Student: Which surface does this antibody Fv cover on its target, a DUF2190 family protein?

Target: MAKFVYETDRINYVATADVKAGDIVEAGALHGVAVTDIKKDEMGALKVTGVFKVDANKSDTYAVGDAVNFASGKAAKTGGKPLGIAVEPKTATQDTVTVMLKN

Starting binder: VH: QVQLVQSGAEVKKPGSSVKVSCKASGYTFTDSAINWVRQAPGQGLEYLGIILIEYDYTNYNEKFKGRVTITADKSTSTAYMELSSLRSEDTAVYYCARQLLTSGSSESAMDVWGQGTMVTVSS VL: DVVMTQSPLSLPVTLGQPASISCRSSQSFADKNAEAFFYWFQQRPGQSPRRLIYQVSNRDSGVPDRFSGSGSGTDFTLKISRVEAEDVGVYYCMQVLQMPFTFGQGTKLEIK

This is the structural model for those sequences.
């Protein structure tokens, strides 16, 4: 049985190290984007839905619909954990990939 | 065989809306995106936007943002494009075109096109 | 937006002679992986566009081998080695490097 609590695009997160606003954080099985700076051991909010420009290796390319993983602070073509899907093309002239989070 | 079949021609008055359908067959609809492209009489091709069917995610050409809505019905394998606040400049043939979103899918952009739907906007 | 500029816009050709259509992009297809994002289309009179060449140089199924595509960087070319009557129509290049996807203005191929 499940009971509705509230509708949200954010979760609370207690940081295990300092986090900067805009950082992608792995929170259990989820990836979230920090809304604000969060000091170690303090609570902040992560956005767990939405479309974001994510730092990527310049040489990686993505077509619309390609899976995007996350590893070592960047979007990754291989390895890491699933982050979402590319919703715009990315070529080697770009430093970011536009990703819809899929949690 | 893979096919995209569009709804019939429409005549509309300025200020009204039109909704064009695009029914897919011969493949798994949710494995694809559907692009919408228009062509005014005697003119070139102009991109309107895309829907990624599985994800229900849309991206619109900013030129048409606010007037174009692209949707899909997975149960009928049909995509729709609705254009509101019609003007005479919107008189065009409207096309849907498939893109497969499977592994290696960059080679599949707009590989199958619908037959086109003429939309005429006149007072 | 990425601007795709075709030349010529009108191309009258004698049957059996070669034809060449250029497409220039305002943004470089910087490397071989980016070339996956360049396409050619053919639109015969009264018909829907048909994909002709994908990824710069690969012919779609059913496209005669008299059609060939080439190019890199910002400059791309579609060639027809021997024009036939069925080749009459308008030819468009397209980029999918970034949204919105954009087409060249079209090159109308006619038989003189």
């Amino acid at each position: 049985m499940a009971k509705f609590v509230y509708e949200t695009d954010r979760i609370n997160y207690v940081a295990t190290a300092d986090v900067k606003a805009g950082d992608i954080v792995e929170a259990g099985a989820l990836h979230g984007v920090a809304v604000t700076d969060i000091k170690k051991d303090e609570m902040g909010a992560l956005k767990v839905t939405g479309v974001f420009k994510v730092d990527a290796n310049k040489s990686d390319t993505y077509a619309v619909g390609d899976a995007v993983n996350f590893a070592s602070g960047k979007a990754a073509k291989t390895g890491g954990k699933p982050l979402g899907i590319a919703v715009e093309p990315k070529t080697a002239t770009q430093d970011t990939v536009t990703v819809m989070l899929k949690n | 065989q893979v096919q995209l079949v569009q709804s019939g021609a429409e005549v509309k008055k300025p200020g009204s809306s039109v909704k064009v359908s695009c029914k897919a067959s011969g493949y798994t609809f949710t494995d694809s995106a559907i692009n919408w492209v228009r062509q005014a009489p005697g003119q070139g091709l102009e991109y309107l936007g895309i829907i990624l069917i599985e994800y229900d995610y849309t991206n619109y050409n900013e030129k048409f943002k606010g007037r174009v809505t692209i949707t899909a019905d997975k149960s009928t394998s049909t995509a729709y494009m609705e254009l509101s606040s019609l003007r005479s400049e919107d008189t065009a043939v409207y096309y849907c075109a498939r893109q497969l979103l499977t592994s290696g899918s960059s080679e599949s952009a707009m590989d199958v096109w619908g037959q086109g739907t003429m939309v005429t906007v006149s007072s | 937006d990425v601007v795709m500029t075709q030349s010529p816009l009108s191309l009258p050709v004698t049957l059996g002679q070669p034809a060449s259509i250029s497409c220039r992009s305002s943004q470089s297809f910087a490397d071989k992986n980016a070339e996956a994002f360049f396409y050619w289309f053919q639109q015969r009179p009264g018909q829907s566009p048909r994909r002709l060449i994908y990824q710069v140089s690969n012919r779609d199924s059913g496209v005669p081998d008299r059609f060939s595509g080439s190019g890199s960087g910002t400059d791309f070319t579609l060639k027809i080695s021997r024009v036939e009557a069925e080749d009459v129509g308008v030819y468009y290049c397209m980029q999918v490097l970034q949204m919105p996807f954009t087409f060249g203005q079209g090159t109308k191929l006619e038989i003189k």

Tutor: The heavy chain covers a largely hydrophobic patch including target I85, V87 and M100, while the light chain meets loops around target T61, P89 and T91. Numbering is sequential along each chain, and residues not marked heavy or light are the target's. All structures and binding effects here are computed predictions, so experiments might disagree.

Student: What does light V96->A do?

Tutor: The valine only grazes P89. Predicted affinity increases, and this becomes the parent sequence, on which further replacements are made. Alanine also grazes P89, but heavy S105 now hydrogen-bonds to the V64 backbone and light F37 meets T61. A smaller side chain may let neighbouring loops settle.

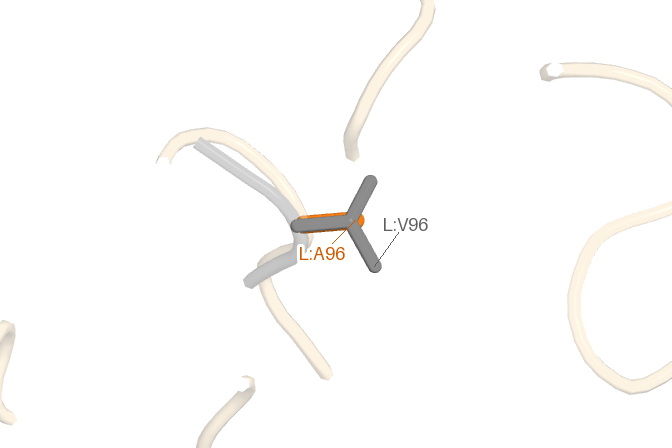
Light V96->A, with the old side chain gray and the new orange; target residues, blue in close-ups, are too distant to appear here. Only one of the repeated predictions is pictured each time, with dashes for its possible hydrogen bonds; the description keeps to bonds found in a majority of the models.

Student: And heavy L52->P, Y57->L and S106->R?

Tutor: Heavy L52 contacts V64 and V87; heavy Y57 contacts V51, V87 and M100 and hydrogen-bonds to E88; heavy S106 brushes A63. The predicted loss is large, with no reliable binding arrangement. Proline may distort the loop, and leucine may cover less of the hydrophobic patch.

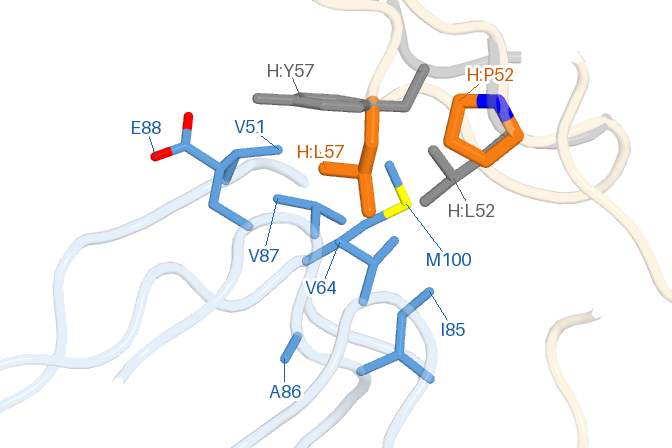
Heavy Y57->L and L52->P, laid onto the earlier pose beside target V51, V64, V87, E88 and M100.

Student: How about heavy Y55->G, T102->K and S106->E?

Tutor: Heavy Y55 lies against I85, M100 and K102, heavy T102 has no steady partner, and heavy S106 skims A63. This design ranks far lower and cannot be placed confidently. Losing the ring is a plausible cause, though the new charges may contribute.

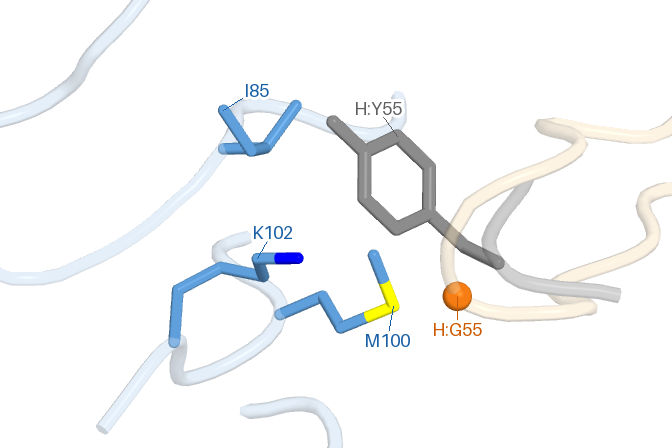
Heavy Y55->G beside target I85, M100 and K102.

Student: What about heavy T102->G with light A34->D and M99->L?

Tutor: Heavy T102 lacks a lasting contact, light A34 touches T91, and light M99 touches P89. Together they bring a predicted gain and enter the parent sequence. Glycine forms a backbone-to-backbone hydrogen bond with G65, aspartate adds a bond to the A92 backbone, and leucine touches V64 and P89. Elsewhere, some contacts go while others appear, including a salt bridge from heavy E54 to K102. Better backbone pairing may help, but no single replacement can take credit.

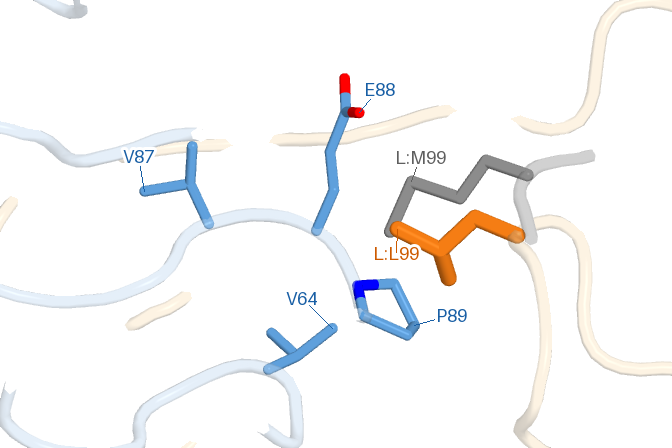
Light M99->L beside target V64, V87, E88 and P89.

Student: And heavy M110->F with light E35->L and F101->Y?

Tutor: Only light F101 reaches the target, brushing V64 and P89. The combination is predicted to strengthen binding and joins the parent sequence. Contacts at those positions stay the same, but light D31 gains A92 and light F37 gains K90 and T91, suggesting an indirect effect on loop position.

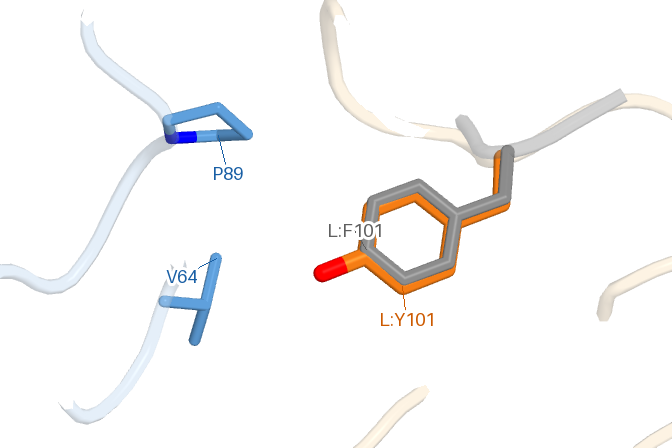
Light F101->Y beside target V64 and P89.

Student: What happens with heavy Y55->F plus light D31->F and L99->F?

Tutor: Heavy Y55 covers I85, M100 and K102, light D31 meets A92, and light L99 meets P89. Predicted affinity decreases. Heavy F55 keeps its partners and light F31 adds T93, but light F99 scarcely reaches P89 and light F37 loses K90. The light-chain rings may fit these loops poorly.

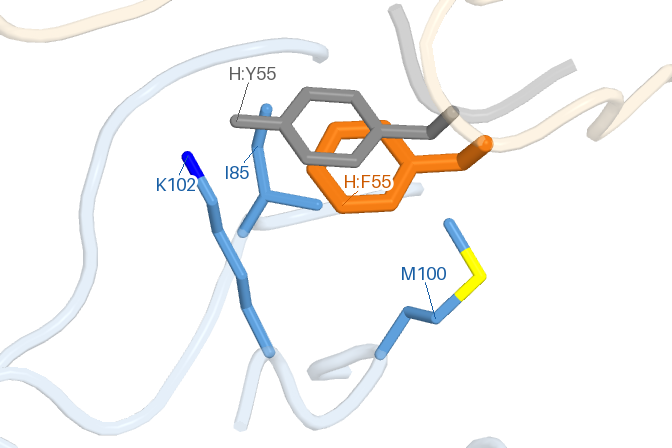
Heavy Y55->F beside target I85, M100 and K102.

Student: And heavy L101->D with light D34->N and Q98->M?

Tutor: Heavy L101 rests on G65, light D34 holds T91 and A92, and light Q98 grazes P89. The design ranks lower. Both light replacements preserve their contacts, but heavy D101 hardly meets G65 and light F37 loses K90. An acid near target D66 may be unfavorable.

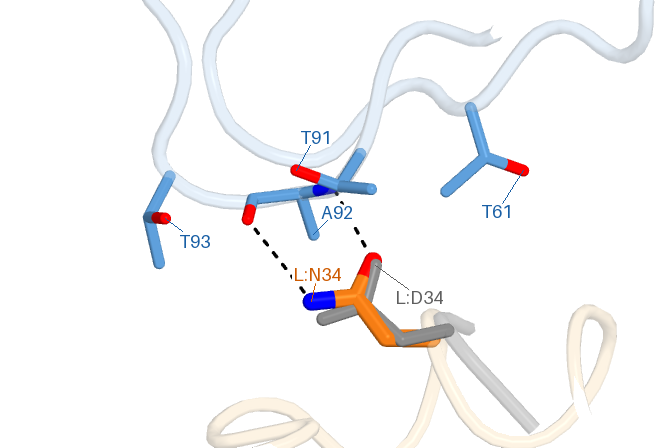
Light D34->N beside target T61, T91, A92 and T93.

Student: What does heavy G102->R do alone?

Tutor: The glycine pairs with the G65 backbone. Predicted affinity is about unchanged, so the parent sequence stays. Arginine brushes D66, while the bonds to G65 from this position and heavy S105 disappear. The contacts don't explain why that is tolerated.

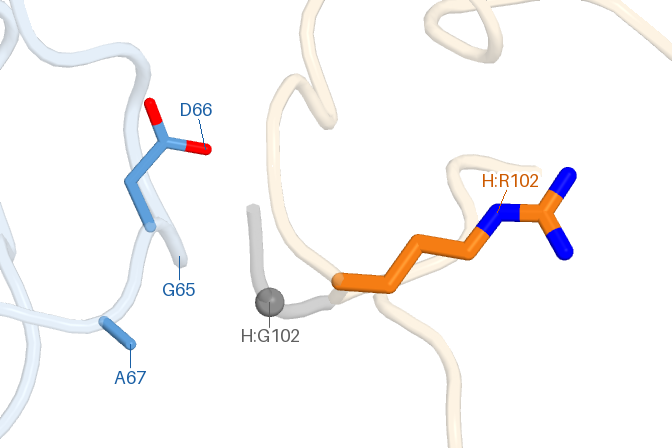
Heavy G102->R beside target G65, D66 and A67.

Student: How about heavy Y55->D and S105->E with light D34->Y?

Tutor: Heavy Y55 covers I85, M100 and K102, heavy S105 hydrogen-bonds to G65 and D66, and light D34 to A92. A large predicted loss follows, without a dependable pose. Acids probably suit neither the hydrophobic patch nor D66, though three contact sites change at once.

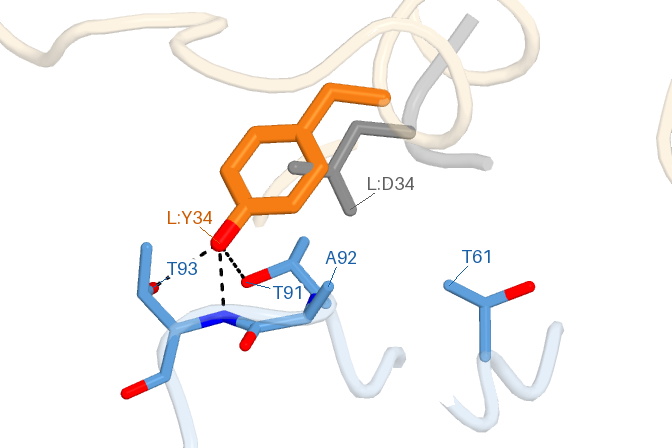
Light D34->Y beside target T61, T91, A92 and T93.

Student: And heavy Y55->W and Y57->F with light A30->S?

Tutor: The tyrosines span I85, V87, M100 and K102, and the alanine skims T93. This ranks about level and is not kept. All those contacts persist, suggesting that the patch needs ring surface more than tyrosine's hydroxyl.

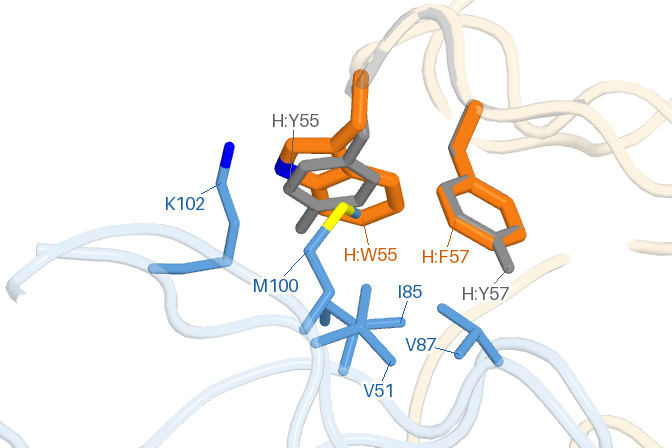
Heavy Y55->W and Y57->F beside target V51, I85, V87, M100 and K102.

Student: What about light A96->D?

Tutor: The alanine makes only glancing contact with P89. Predicted affinity decreases sharply. Aspartate still grazes P89, but the pose shifts, and heavy G102 and S105 lose hydrogen bonds to the G65–D66 stretch. This position probably supports the loops and accommodates a charge poorly.

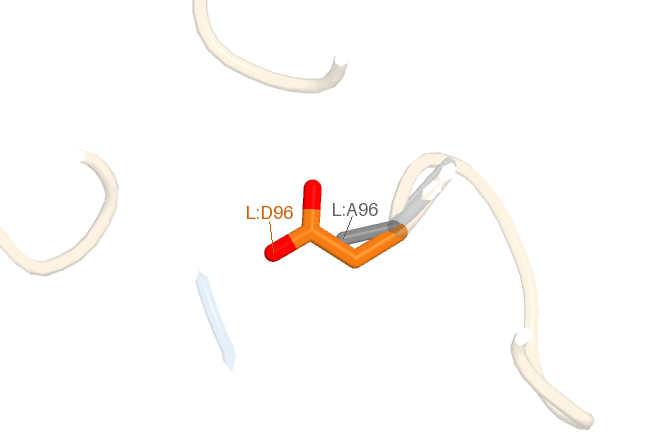
Light A96->D, with no target residue near enough to draw.

Student: And heavy Y55->N and Y57->W with light D34->Y?

Tutor: The tyrosines cover the hydrophobic patch, and the aspartate holds T91 and A92. These replacements are predicted to weaken binding greatly. Heavy N55 retains only M100, heavy W57 trades M100 for V51, and light Y34 has no stable contact. Both chains seem to lose their footing.

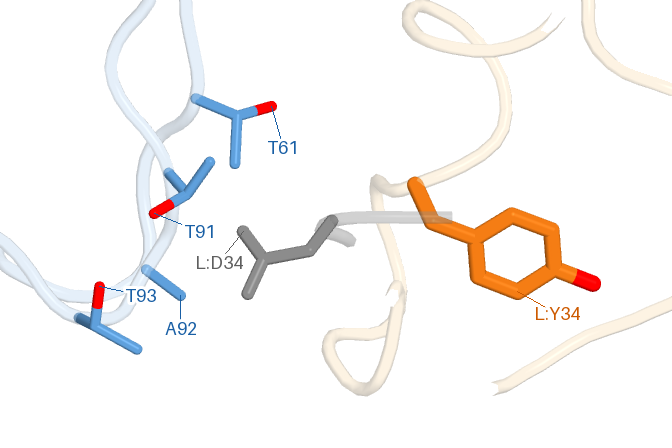
Light D34->Y near target T61, T91, A92 and T93.

Student: What follows from heavy L101->D and G102->E with light D34->R?

Tutor: Both heavy residues meet G65, while light D34 meets T91 and A92. The design ranks far lower. Heavy E102 keeps the G65 bond and adds contacts, including a salt bridge to K102. However, light R34 disengages, light D31 loses A92, and light N33 loses S59. Those losses may outweigh the additions.

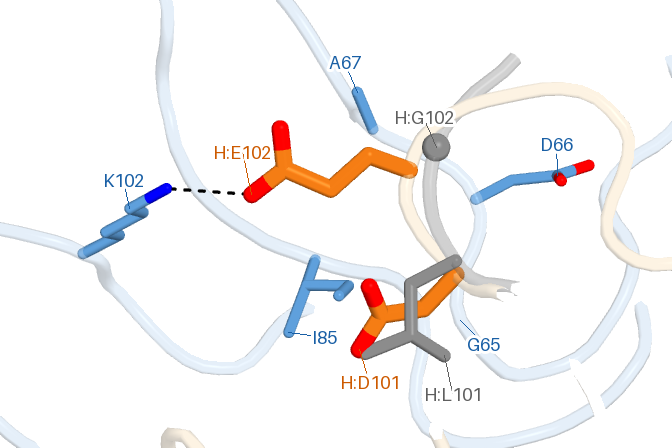
Heavy G102->E and L101->D beside target G65, D66, A67, I85 and K102.

Student: And heavy Q99->R?

Tutor: The glutamine hydrogen-bonds to the V64 backbone. Predicted binding holds roughly steady, and the parent sequence stays. Arginine keeps that bond and adds a salt bridge to D66, but heavy G102 and S105 lose hydrogen bonds, perhaps cancelling the benefit.

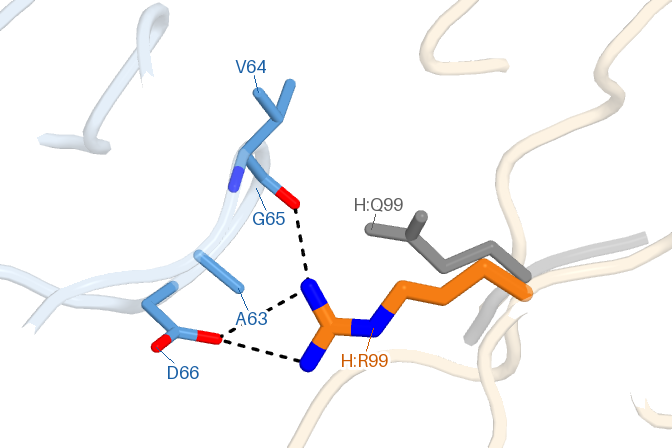
Heavy Q99->R beside target A63, V64, G65 and D66.

Student: How does light Y101->E fare?

Tutor: The tyrosine lightly brushes V64 and P89. The result is a predicted loss. Glutamate makes no lasting contact, although other residues gain some. A ring may suit this nonpolar spot better than a charge.

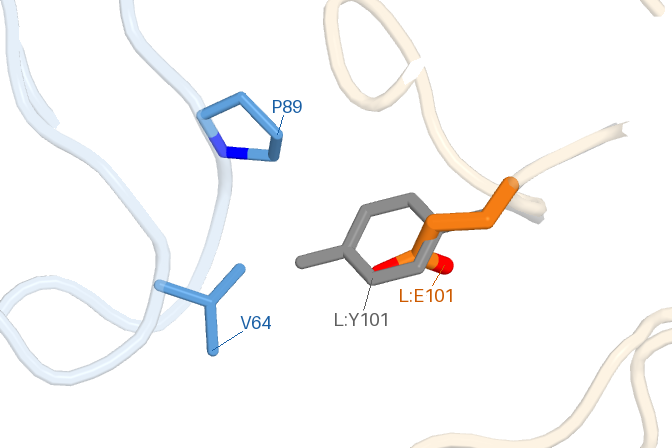
Light Y101->E beside target V64 and P89.

Student: And heavy S105->I with light N33->D and D34->W?

Tutor: Heavy S105 hydrogen-bonds to G65 and D66, light N33 to S59, and light D34 to A92. Predicted affinity decreases steeply. Tryptophan spreads over T61 and T91 through T93, but all those bonds vanish. Added bulk apparently cannot replace them.

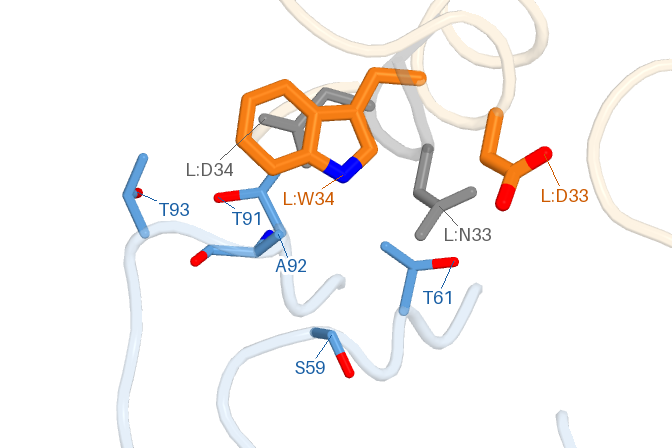
Light D34->W and N33->D beside target S59, T61, T91, A92 and T93.

Student: Which design is best overall?

Tutor: The one combining heavy T102->G and M110->F with light A34->D, E35->L, V96->A, M99->L and F101->Y. It ranks far higher than the start, with a moderately confident predicted interface.

Its sequence is: VH: QVQLVQSGAEVKKPGSSVKVSCKASGYTFTDSAINWVRQAPGQGLEYLGIILIEYDYTNYNEKFKGRVTITADKSTSTAYMELSSLRSEDTAVYYCARQLLGSGSSESAFDVWGQGTMVTVSS VL: DVVMTQSPLSLPVTLGQPASISCRSSQSFADKNDLAFFYWFQQRPGQSPRRLIYQVSNRDSGVPDRFSGSGSGTDFTLKISRVEAEDVGVYYCMQALQLPYTFGQGTKLEIK

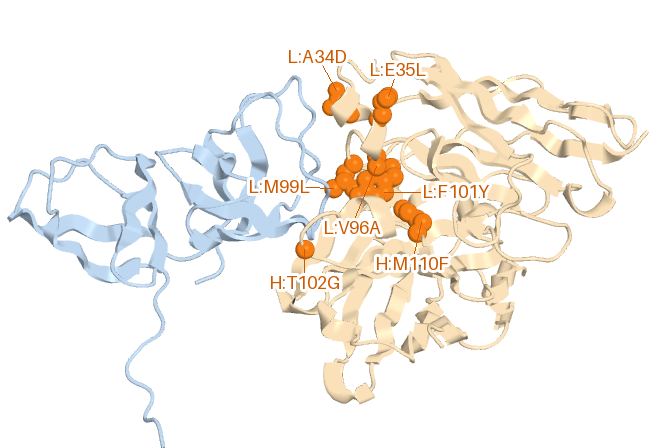
The final complex, with the target pale blue, the binder pale orange and side chains differing from the start as orange spheres.

Student: What does this target want from a binder?

Tutor: The predictions favor aromatic rings at heavy 55 and 57, covering I85, V87 and M100. They favor hydrogen bonds to V64 through D66 from heavy Q99, G102 and a small, polar S105, although arginine is tolerated at heavy 99 or 102.

In the light chain, they favor compact polar N33 and D34 bonding to the target backbone, F37 bridging the target loops, and leucines at 97 and 99 against T91 and P89. Alanine at light 96 and a ring at light 101 appear to matter despite little direct contact.

They argue most directly against acids at those two positions. Designs with small or polar replacements for the heavy 55 ring, or bulky residues at light 34, also rank far lower, though always with other replacements alongside.